User: The target is bS16, a protein of the bacterial small ribosomal subunit, and the binder is a nanobody.

Target sequence: MALKIRLQRHGATHRPFYRMVVTEASARRDGRFVEVLGTYEPQASKPENELSVKLDRVDYWKSVGAKPTDTAASLIRKARREAPAETEA

Starting nanobody: QVQLVESGGGVVQPGRSLRLSCAASGFTSDIYLMGWYRQAPGKQRELVASIYSRSGSTNYADSVKGRFTISRDNSKNTMYLQMNSLKPEDTAVYYCARLELYQYPGYKGEVYWGQGTQVTVSS

A model of the two together, with the target as the first chain:
Amino acid sequence: MALKIRLQRHGATHRPFYRMVVTEASARRDGRFVEVLGTYEPQASKPENELSVKLDRVDYWKSVGAKPTDTAASLIRKARREAPAETEA
Amino acid sequence: QVQLVESGGGVVQPGRSLRLSCAASGFTSDIYLMGWYRQAPGKQRELVASIYSRSGSTNYADSVKGRFTISRDNSKNTMYLQMNSLKPEDTAVYYCARLELYQYPGYKGEVYWGQGTQVTVSS
Repeated sequence: MALKIRLQRHGATHRPFYRMVVTEASARRDGRFVEVLGTYEPQASKPENELSVKLDRVDYWKSVGAKPTDTAASLIRKARREAPAETEA
Repeated sequence: QVQLVESGGGVVQPGRSLRLSCAASGFTSDIYLMGWYRQAPGKQRELVASIYSRSGSTNYADSVKGRFTISRDNSKNTMYLQMNSLKPEDTAVYYCARLELYQYPGYKGEVYWGQGTQVTVSS
């Protein structure tokens, strides 16, 4: 399984909106995907709405061989830095 | 009830061949990824080979390219791994894995695992 974690662009050109998804290279051409892992709204009105990533699901998919694109990896690192200490409580 | 059942593992000498089988039952989608993972003692589970149901496209770990071939027989709902030119470093438990695609919105994806079959390559 050549699984990728990547961004899909959505929304109008004046307000970019992205979904982070797990896909497979062969299946991506079919418009199929495995799971939605998060959203990225660089112009979100509230800072807490700019980036949302299901980090436990990212970890799961990486454990089964999914590879993030460079852009997805950057946003995943940002989400980990901004995560509250919930995983340590 | 979905189920994956592996078979074909065993003990062989280096340079010999084995063929693993994975029989799938209870799955309703014809759109899936299926593959083989392996885990040696003290190591993380790693992808060995995979196949996409719609296109038949395959993917292989670099360590097995040219030696291993993944295939399937849709009439038997069975996937195979032909392992040629086996090396001691191929020794591991081999797991069949399946992932269904194009889930309904809000569902979590899940990899389904078989029980594993031991492959041991030693002189």

Where do they meet?

Reply: The site takes in the target's N-terminus around M1, a stretch from E24 to V36, and a helix bearing R57, Y60, W61 and V64. All structures and binding outcomes here are computer predictions, not measurements. Numbering is sequential along each chain, and residues belong to the binder unless marked as the target's. Each trial builds on the baseline, the best design so far.

User: Tell me if Y52F with V111M compromises binding.

Reply: Yes, predicted binding is severely compromised. Y52 in CDR2 lies against target S26 and A27 and hydrogen-bonds to target D30, while V111 in CDR3 meets target W61 and V64. Phenylalanine lacks tyrosine's hydroxyl, but the variant has no reliable pose, so the cause is uncertain.

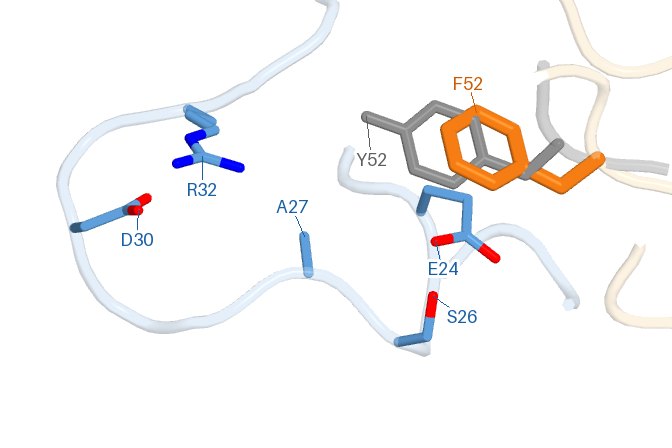
Y52F near target S26, A27 and D30, with the old side chain gray, the new one orange and target residues blue. Here and below, any dashes link polar atoms that lie close in one sampled model; the text counts only contacts that most of the models share.

User: Is binding lower or higher after I31D and Y52E?

Reply: Higher, by prediction, and this becomes the baseline. In CDR1, D31 turns a packing contact with target R32 into a salt bridge. E52 gives up the tyrosine's contacts and pairs with the same arginine. The attraction probably outweighs placing E52 near the negative target E24.

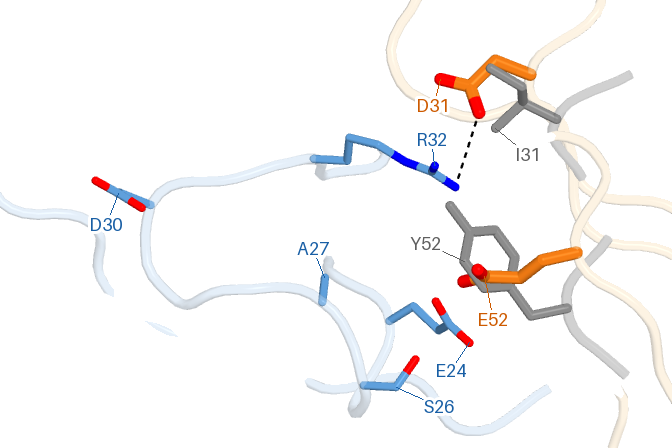
I31D and Y52E near target E24, D30 and R32.

User: State how D31L with K108H alters the interaction.

Reply: The predicted interaction is diminished. L31 only grazes target R32, and E52 loses its salt bridge too. In CDR3, H108 merely brushes target R57, where K108 rests. Losing both bridges is a plausible cause, though either replacement may contribute.

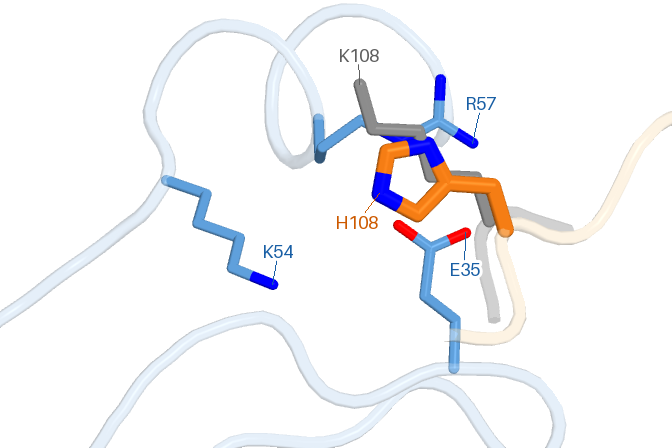
K108H near target E35, K54 and R57.

User: Indicate whether K108D with G109W raises, lowers or preserves binding.

Reply: It sharply lowers predicted binding, leaving no dependable pose. In the baseline, K108 leans on target R57, and the G109 backbone hydrogen-bonds to target E35 and R57. So close an approach may leave no room for tryptophan.

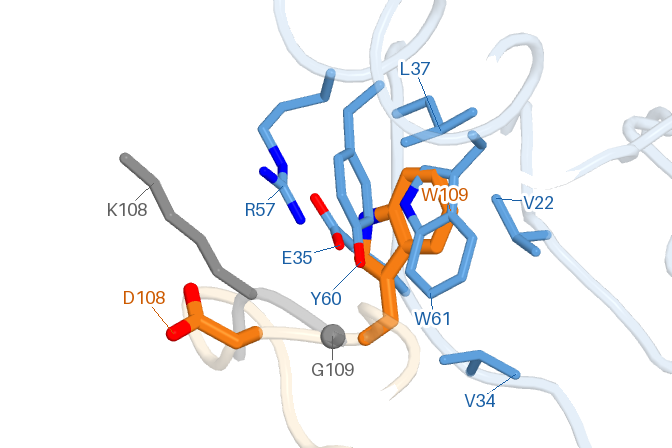
G109W and K108D laid onto the earlier design's pose, near target E35, R57 and W61.

User: Classify the variant with A97E, Y102E, Y107K and G109Y as affinity-enhancing, affinity-reducing or neutral.

Reply: Strongly affinity-reducing in the prediction, with no trustworthy placement. A97, Y102 and Y107 only skim the target beforehand. Bulk at 109 is again a suspect, but the new charges could also matter.

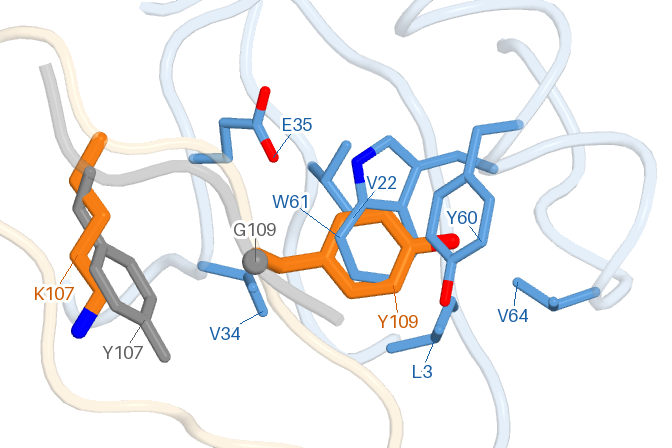
G109Y and Y107K laid onto the earlier design's pose, near target V34, E35 and W61.

User: Tell me if K108Y with G109P compromises binding.

Reply: Yes, modelled binding is weaker. Y108 still rests on target R57. P109 gains packing against target V34, E35 and W61 and keeps the backbone bond to target R57, but loses the one to target E35. Proline has no backbone NH to donate, which may explain the cost.

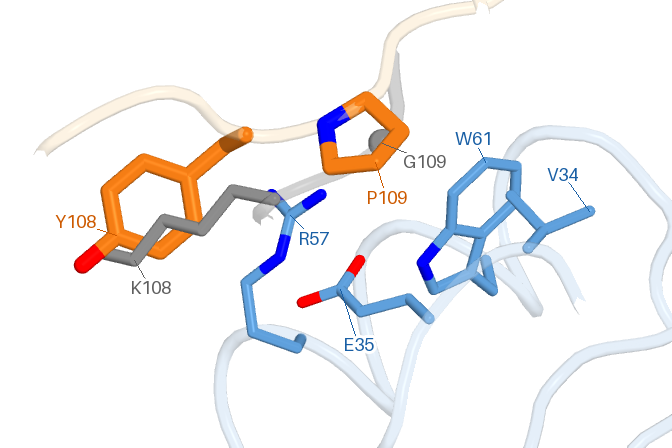
G109P and K108Y near target V34, E35, R57 and W61.

User: Is binding lower or higher after L33F and K108Y?

Reply: Lower, as computed. F33 in CDR1 touches target M1 and E24 as leucine does, Y108 stays against target R57, and E52 no longer sits close to target E24. These contacts don't explain the decline.

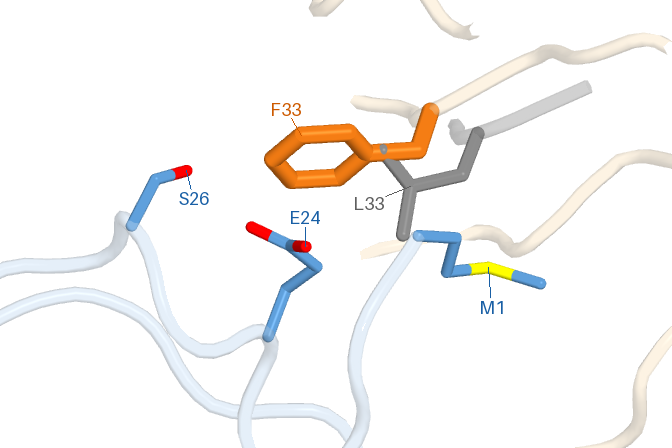
L33F near target M1, E24 and S26.

User: State how L33V with E52N alters the interaction.

Reply: The predicted interaction is enhanced, and both replacements join D31 in the baseline. The smaller V33 still reaches target M1 and E24, although L99 loses touch with target L3. N52 trades the salt bridge for a hydrogen bond and packing with target S26. A neutral amide plausibly suits the acidic surroundings of target E24, but the two effects can't be separated.

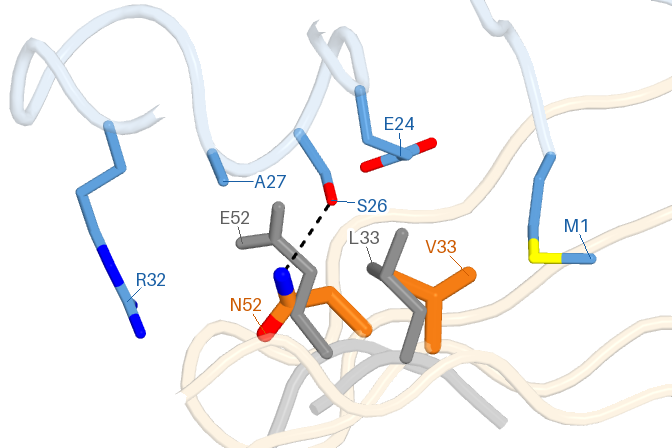
L33V and E52N near target M1, E24, S26 and R32.

User: Indicate whether D31E with L99N raises, lowers or preserves binding.

Reply: It greatly lowers expected binding, and no credible pose emerges. E31 keeps the charge that pairs D31 with target R32, while N99 puts a polar amide where a CDR3 leucine nestles among target M1, V34 and W61. Losing that hydrophobic contact seems the likelier problem.

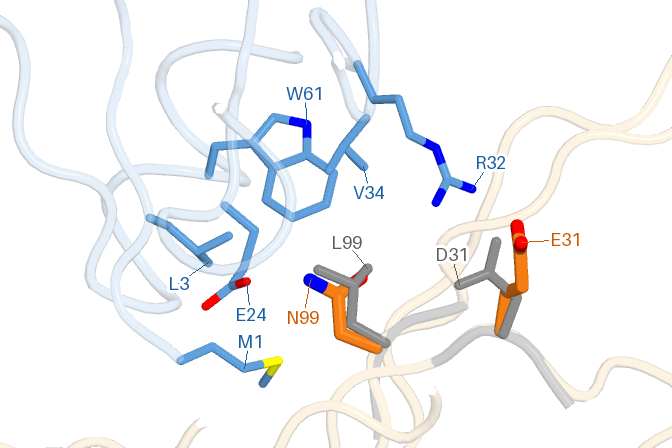
L99N and D31E laid onto the earlier design's pose, near target M1, R32, V34 and W61.

User: Classify Y102A with V111Y by its effect on affinity.

Reply: Strongly affinity-reducing, as modelled. A102 gains a backbone hydrogen bond with target F33, where tyrosine has no steady contact. Y111 reaches target L3 and W61, but positions 33, 37 and 111 all lose target M1. The large ring may displace the target's N-terminus.

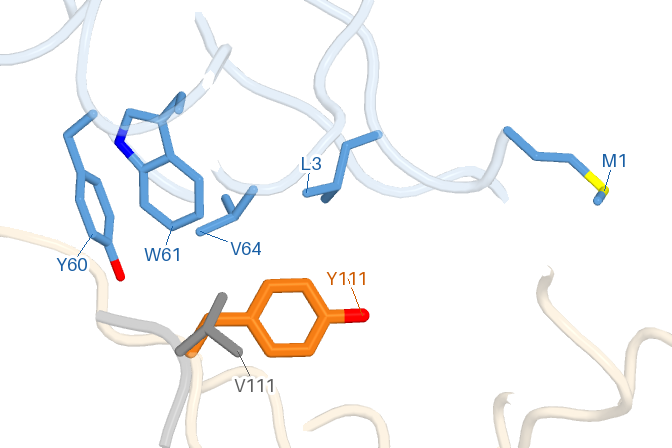
V111Y near target M1, L3, W61 and V64.

User: Tell me if V33F, Q103Y, G109P and V111M together compromise binding.

Reply: Yes, predicted binding is compromised. Y103 loses glutamine's contact with target V34, and P109 again lacks the bond to target E35. F33, M111 and the framework residues Y37 and L47 all let go of target M1, with Y37 turning to target V64. The new contacts apparently don't compensate.

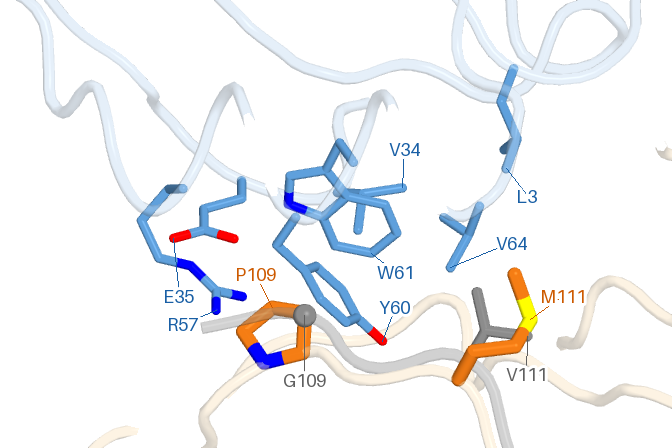
G109P and V111M near target E35, R57, W61 and V64.

User: Is binding lower or higher after K108A and V111F?

Reply: Much lower, by prediction. A108 scarcely reaches target R57. F111 adds contacts with target L3 and W61, yet Y37 loses its hydrogen bond to the target M1 backbone and W113 leaves target V64. As with tyrosine, a ring at 111 may unsettle its neighbours.

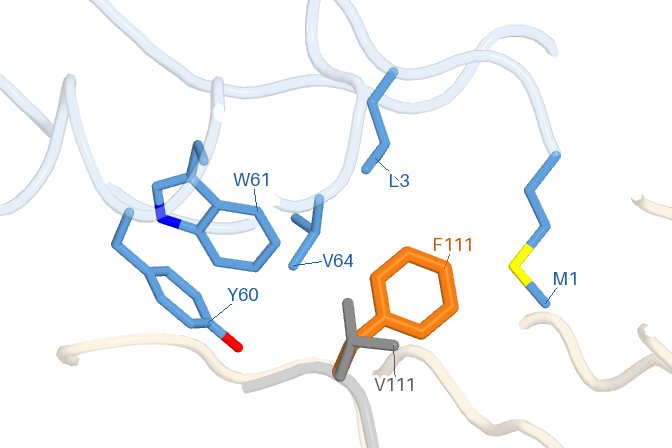
V111F near target M1, L3, W61 and V64.

User: State how N52F, Q103Y, K108Y and V111M alter the interaction.

Reply: The computed interaction is greatly diminished. Phenylalanine cannot reproduce the N52 side chain's hydrogen bond to target S26, and the other positions normally touch target V34, R57, M1 and V64. Without a reliable pose, no single replacement can be blamed.

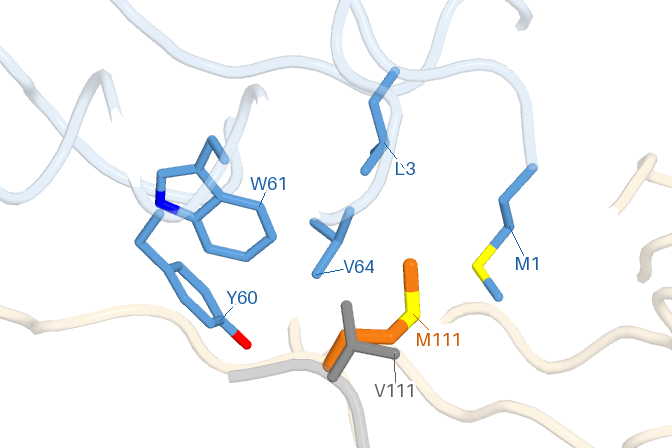
V111M near target M1, Y60 and V64.

User: Indicate whether just K108Y with V111M raises, lowers or preserves binding.

Reply: It lowers predicted binding. Y108 stays against target R57 without lysine's like charge, but M111 loses target V64 and Y37 loses its bond to target M1. The drop is milder than in the previous trial, suggesting that N52F, Q103Y or both add harm there.

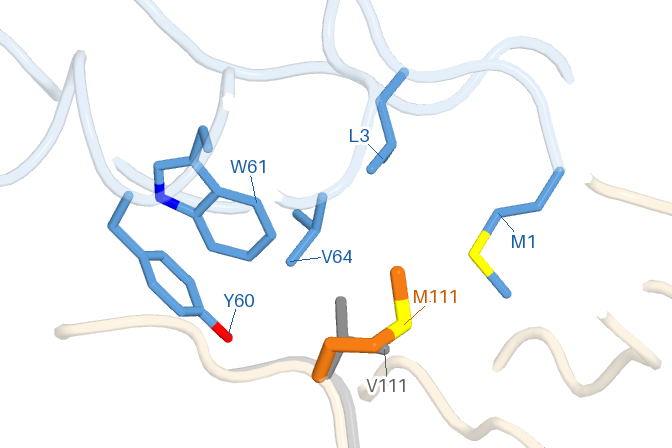
V111M near target M1, Y60, W61 and V64.

User: Classify the variant with D31I, N52R, L99V and Y102L.

Reply: Strongly affinity-reducing in the prediction. R52 gains salt bridges with target E24 and D30, and L102 a backbone bond with target F33. However, I31 cannot form the bridge to target R32, V99 falls short of target W61, and V111 and W113 lose packing. Those losses may outweigh the gains.

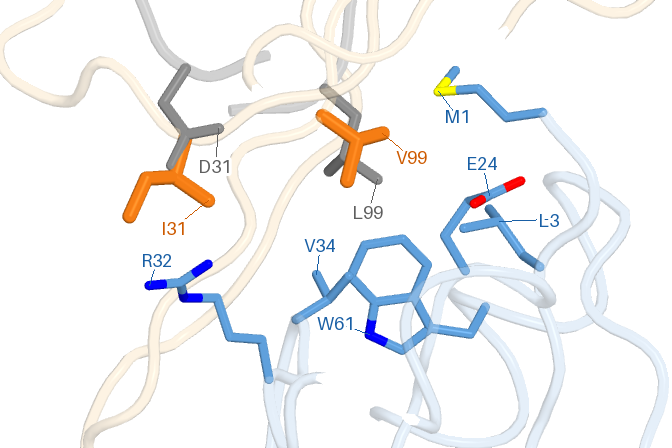
L99V and D31I near target M1, R32, V34 and W61.

User: Tell me if V33W, N52Q, Y102E and K108H compromise binding.

Reply: Yes, modelled binding suffers badly. W33 keeps target E24 but loses target M1, and Y37's bond to that methionine also goes. The longer Q52 no longer holds target S26. E102 makes only glancing contact, and H108 stays on target R57. Crowding at 33 and a poorly placed amide at 52 are possible causes.

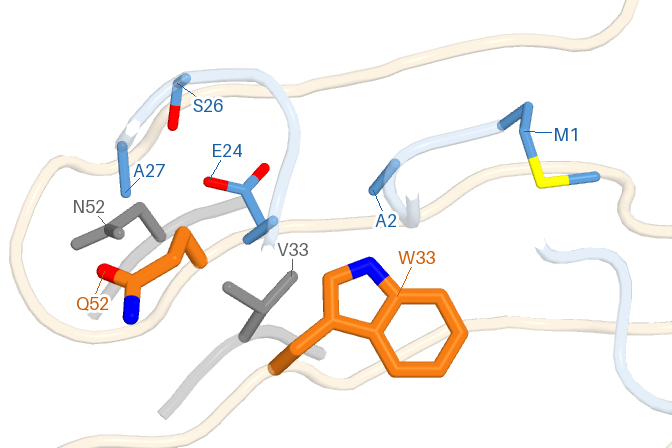
V33W and N52Q near target M1, E24 and S26.

User: Is binding lower or higher after D31V, L99I, Q103E and V111M?

Reply: Higher, as predicted, and all four enter the baseline. V31 simply rests against target R32, while E103 leaves target V34 and takes over the salt bridge. I99 keeps target M1 and W61, and M111 keeps target M1 and V64. Nearby, L101 meets target R32, Y102 bonds backbone to backbone with target F33, and P105 reaches target R19, though S50 and W113 each lose a contact.

A better-seated CDR3 may explain the gain, but no replacement earns the credit alone, and V111M also appears in trials that fare worse.

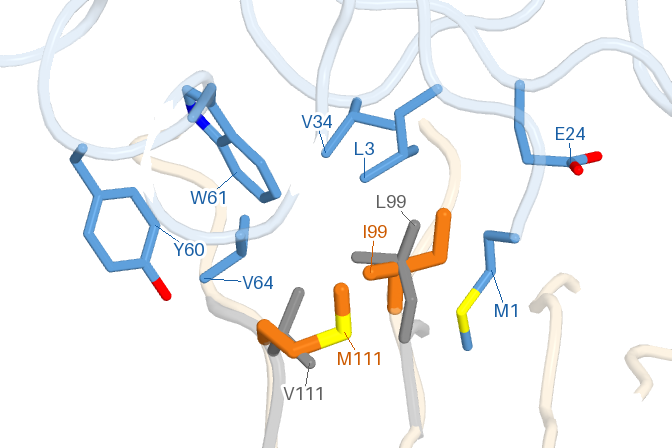
L99I and V111M near target M1, E24, W61 and V64.

User: State how R54V with Y104I alters the interaction.

Reply: The predicted interaction is essentially unaltered, so the baseline stays. V54 in CDR2 removes a positive charge near target R32 and hardly touches it, while I104 skims target F33 as tyrosine does. Y102 gains packing on target F33. Neither replaced position appears to contribute much.

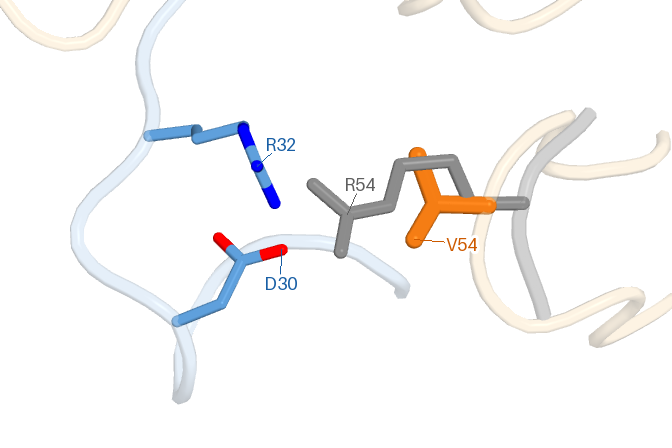
R54V near target D30 and R32.

User: Which design is best overall?

Reply: The one carrying I31V, L33V, Y52N, L99I, Q103E and V111M relative to the start. Its predicted binding is far better, with moderate confidence in the modelled interface.

Its sequence: QVQLVESGGGVVQPGRSLRLSCAASGFTSDVYVMGWYRQAPGKQRELVASINSRSGSTNYADSVKGRFTISRDNSKNTMYLQMNSLKPEDTAVYYCARIELYEYPGYKGEMYWGQGTQVTVSS

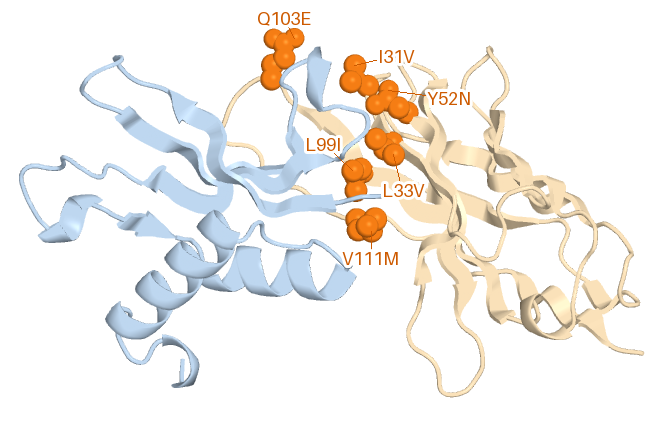
The whole final complex, with the target pale blue, the binder pale orange and side chains that differ from the start as orange spheres.

User: What does this target want from a binder?

Reply: The predictions favor a hydrophobic cradle for target M1, formed by V33, Y37, L47, I99 and M111, with Y37 also bonding to its backbone. That suggests a small aliphatic side chain at 33, leucine or isoleucine at 99 to reach target W61, and valine or methionine at 111. They also favor an acidic partner for target R32, from 103 or 31, a short neutral amide at 52 for target S26, and glycine at 109 for backbone bonds to target E35 and R57.

They disfavor aromatic rings at 33 and 111, bulk or proline at 109, and a polar or shorter residue at 99. Every variant replacing K108 also fares worse, so lysine is the safer choice despite the nearby target R57. Since the replacements always come in groups, each of these preferences is an inference.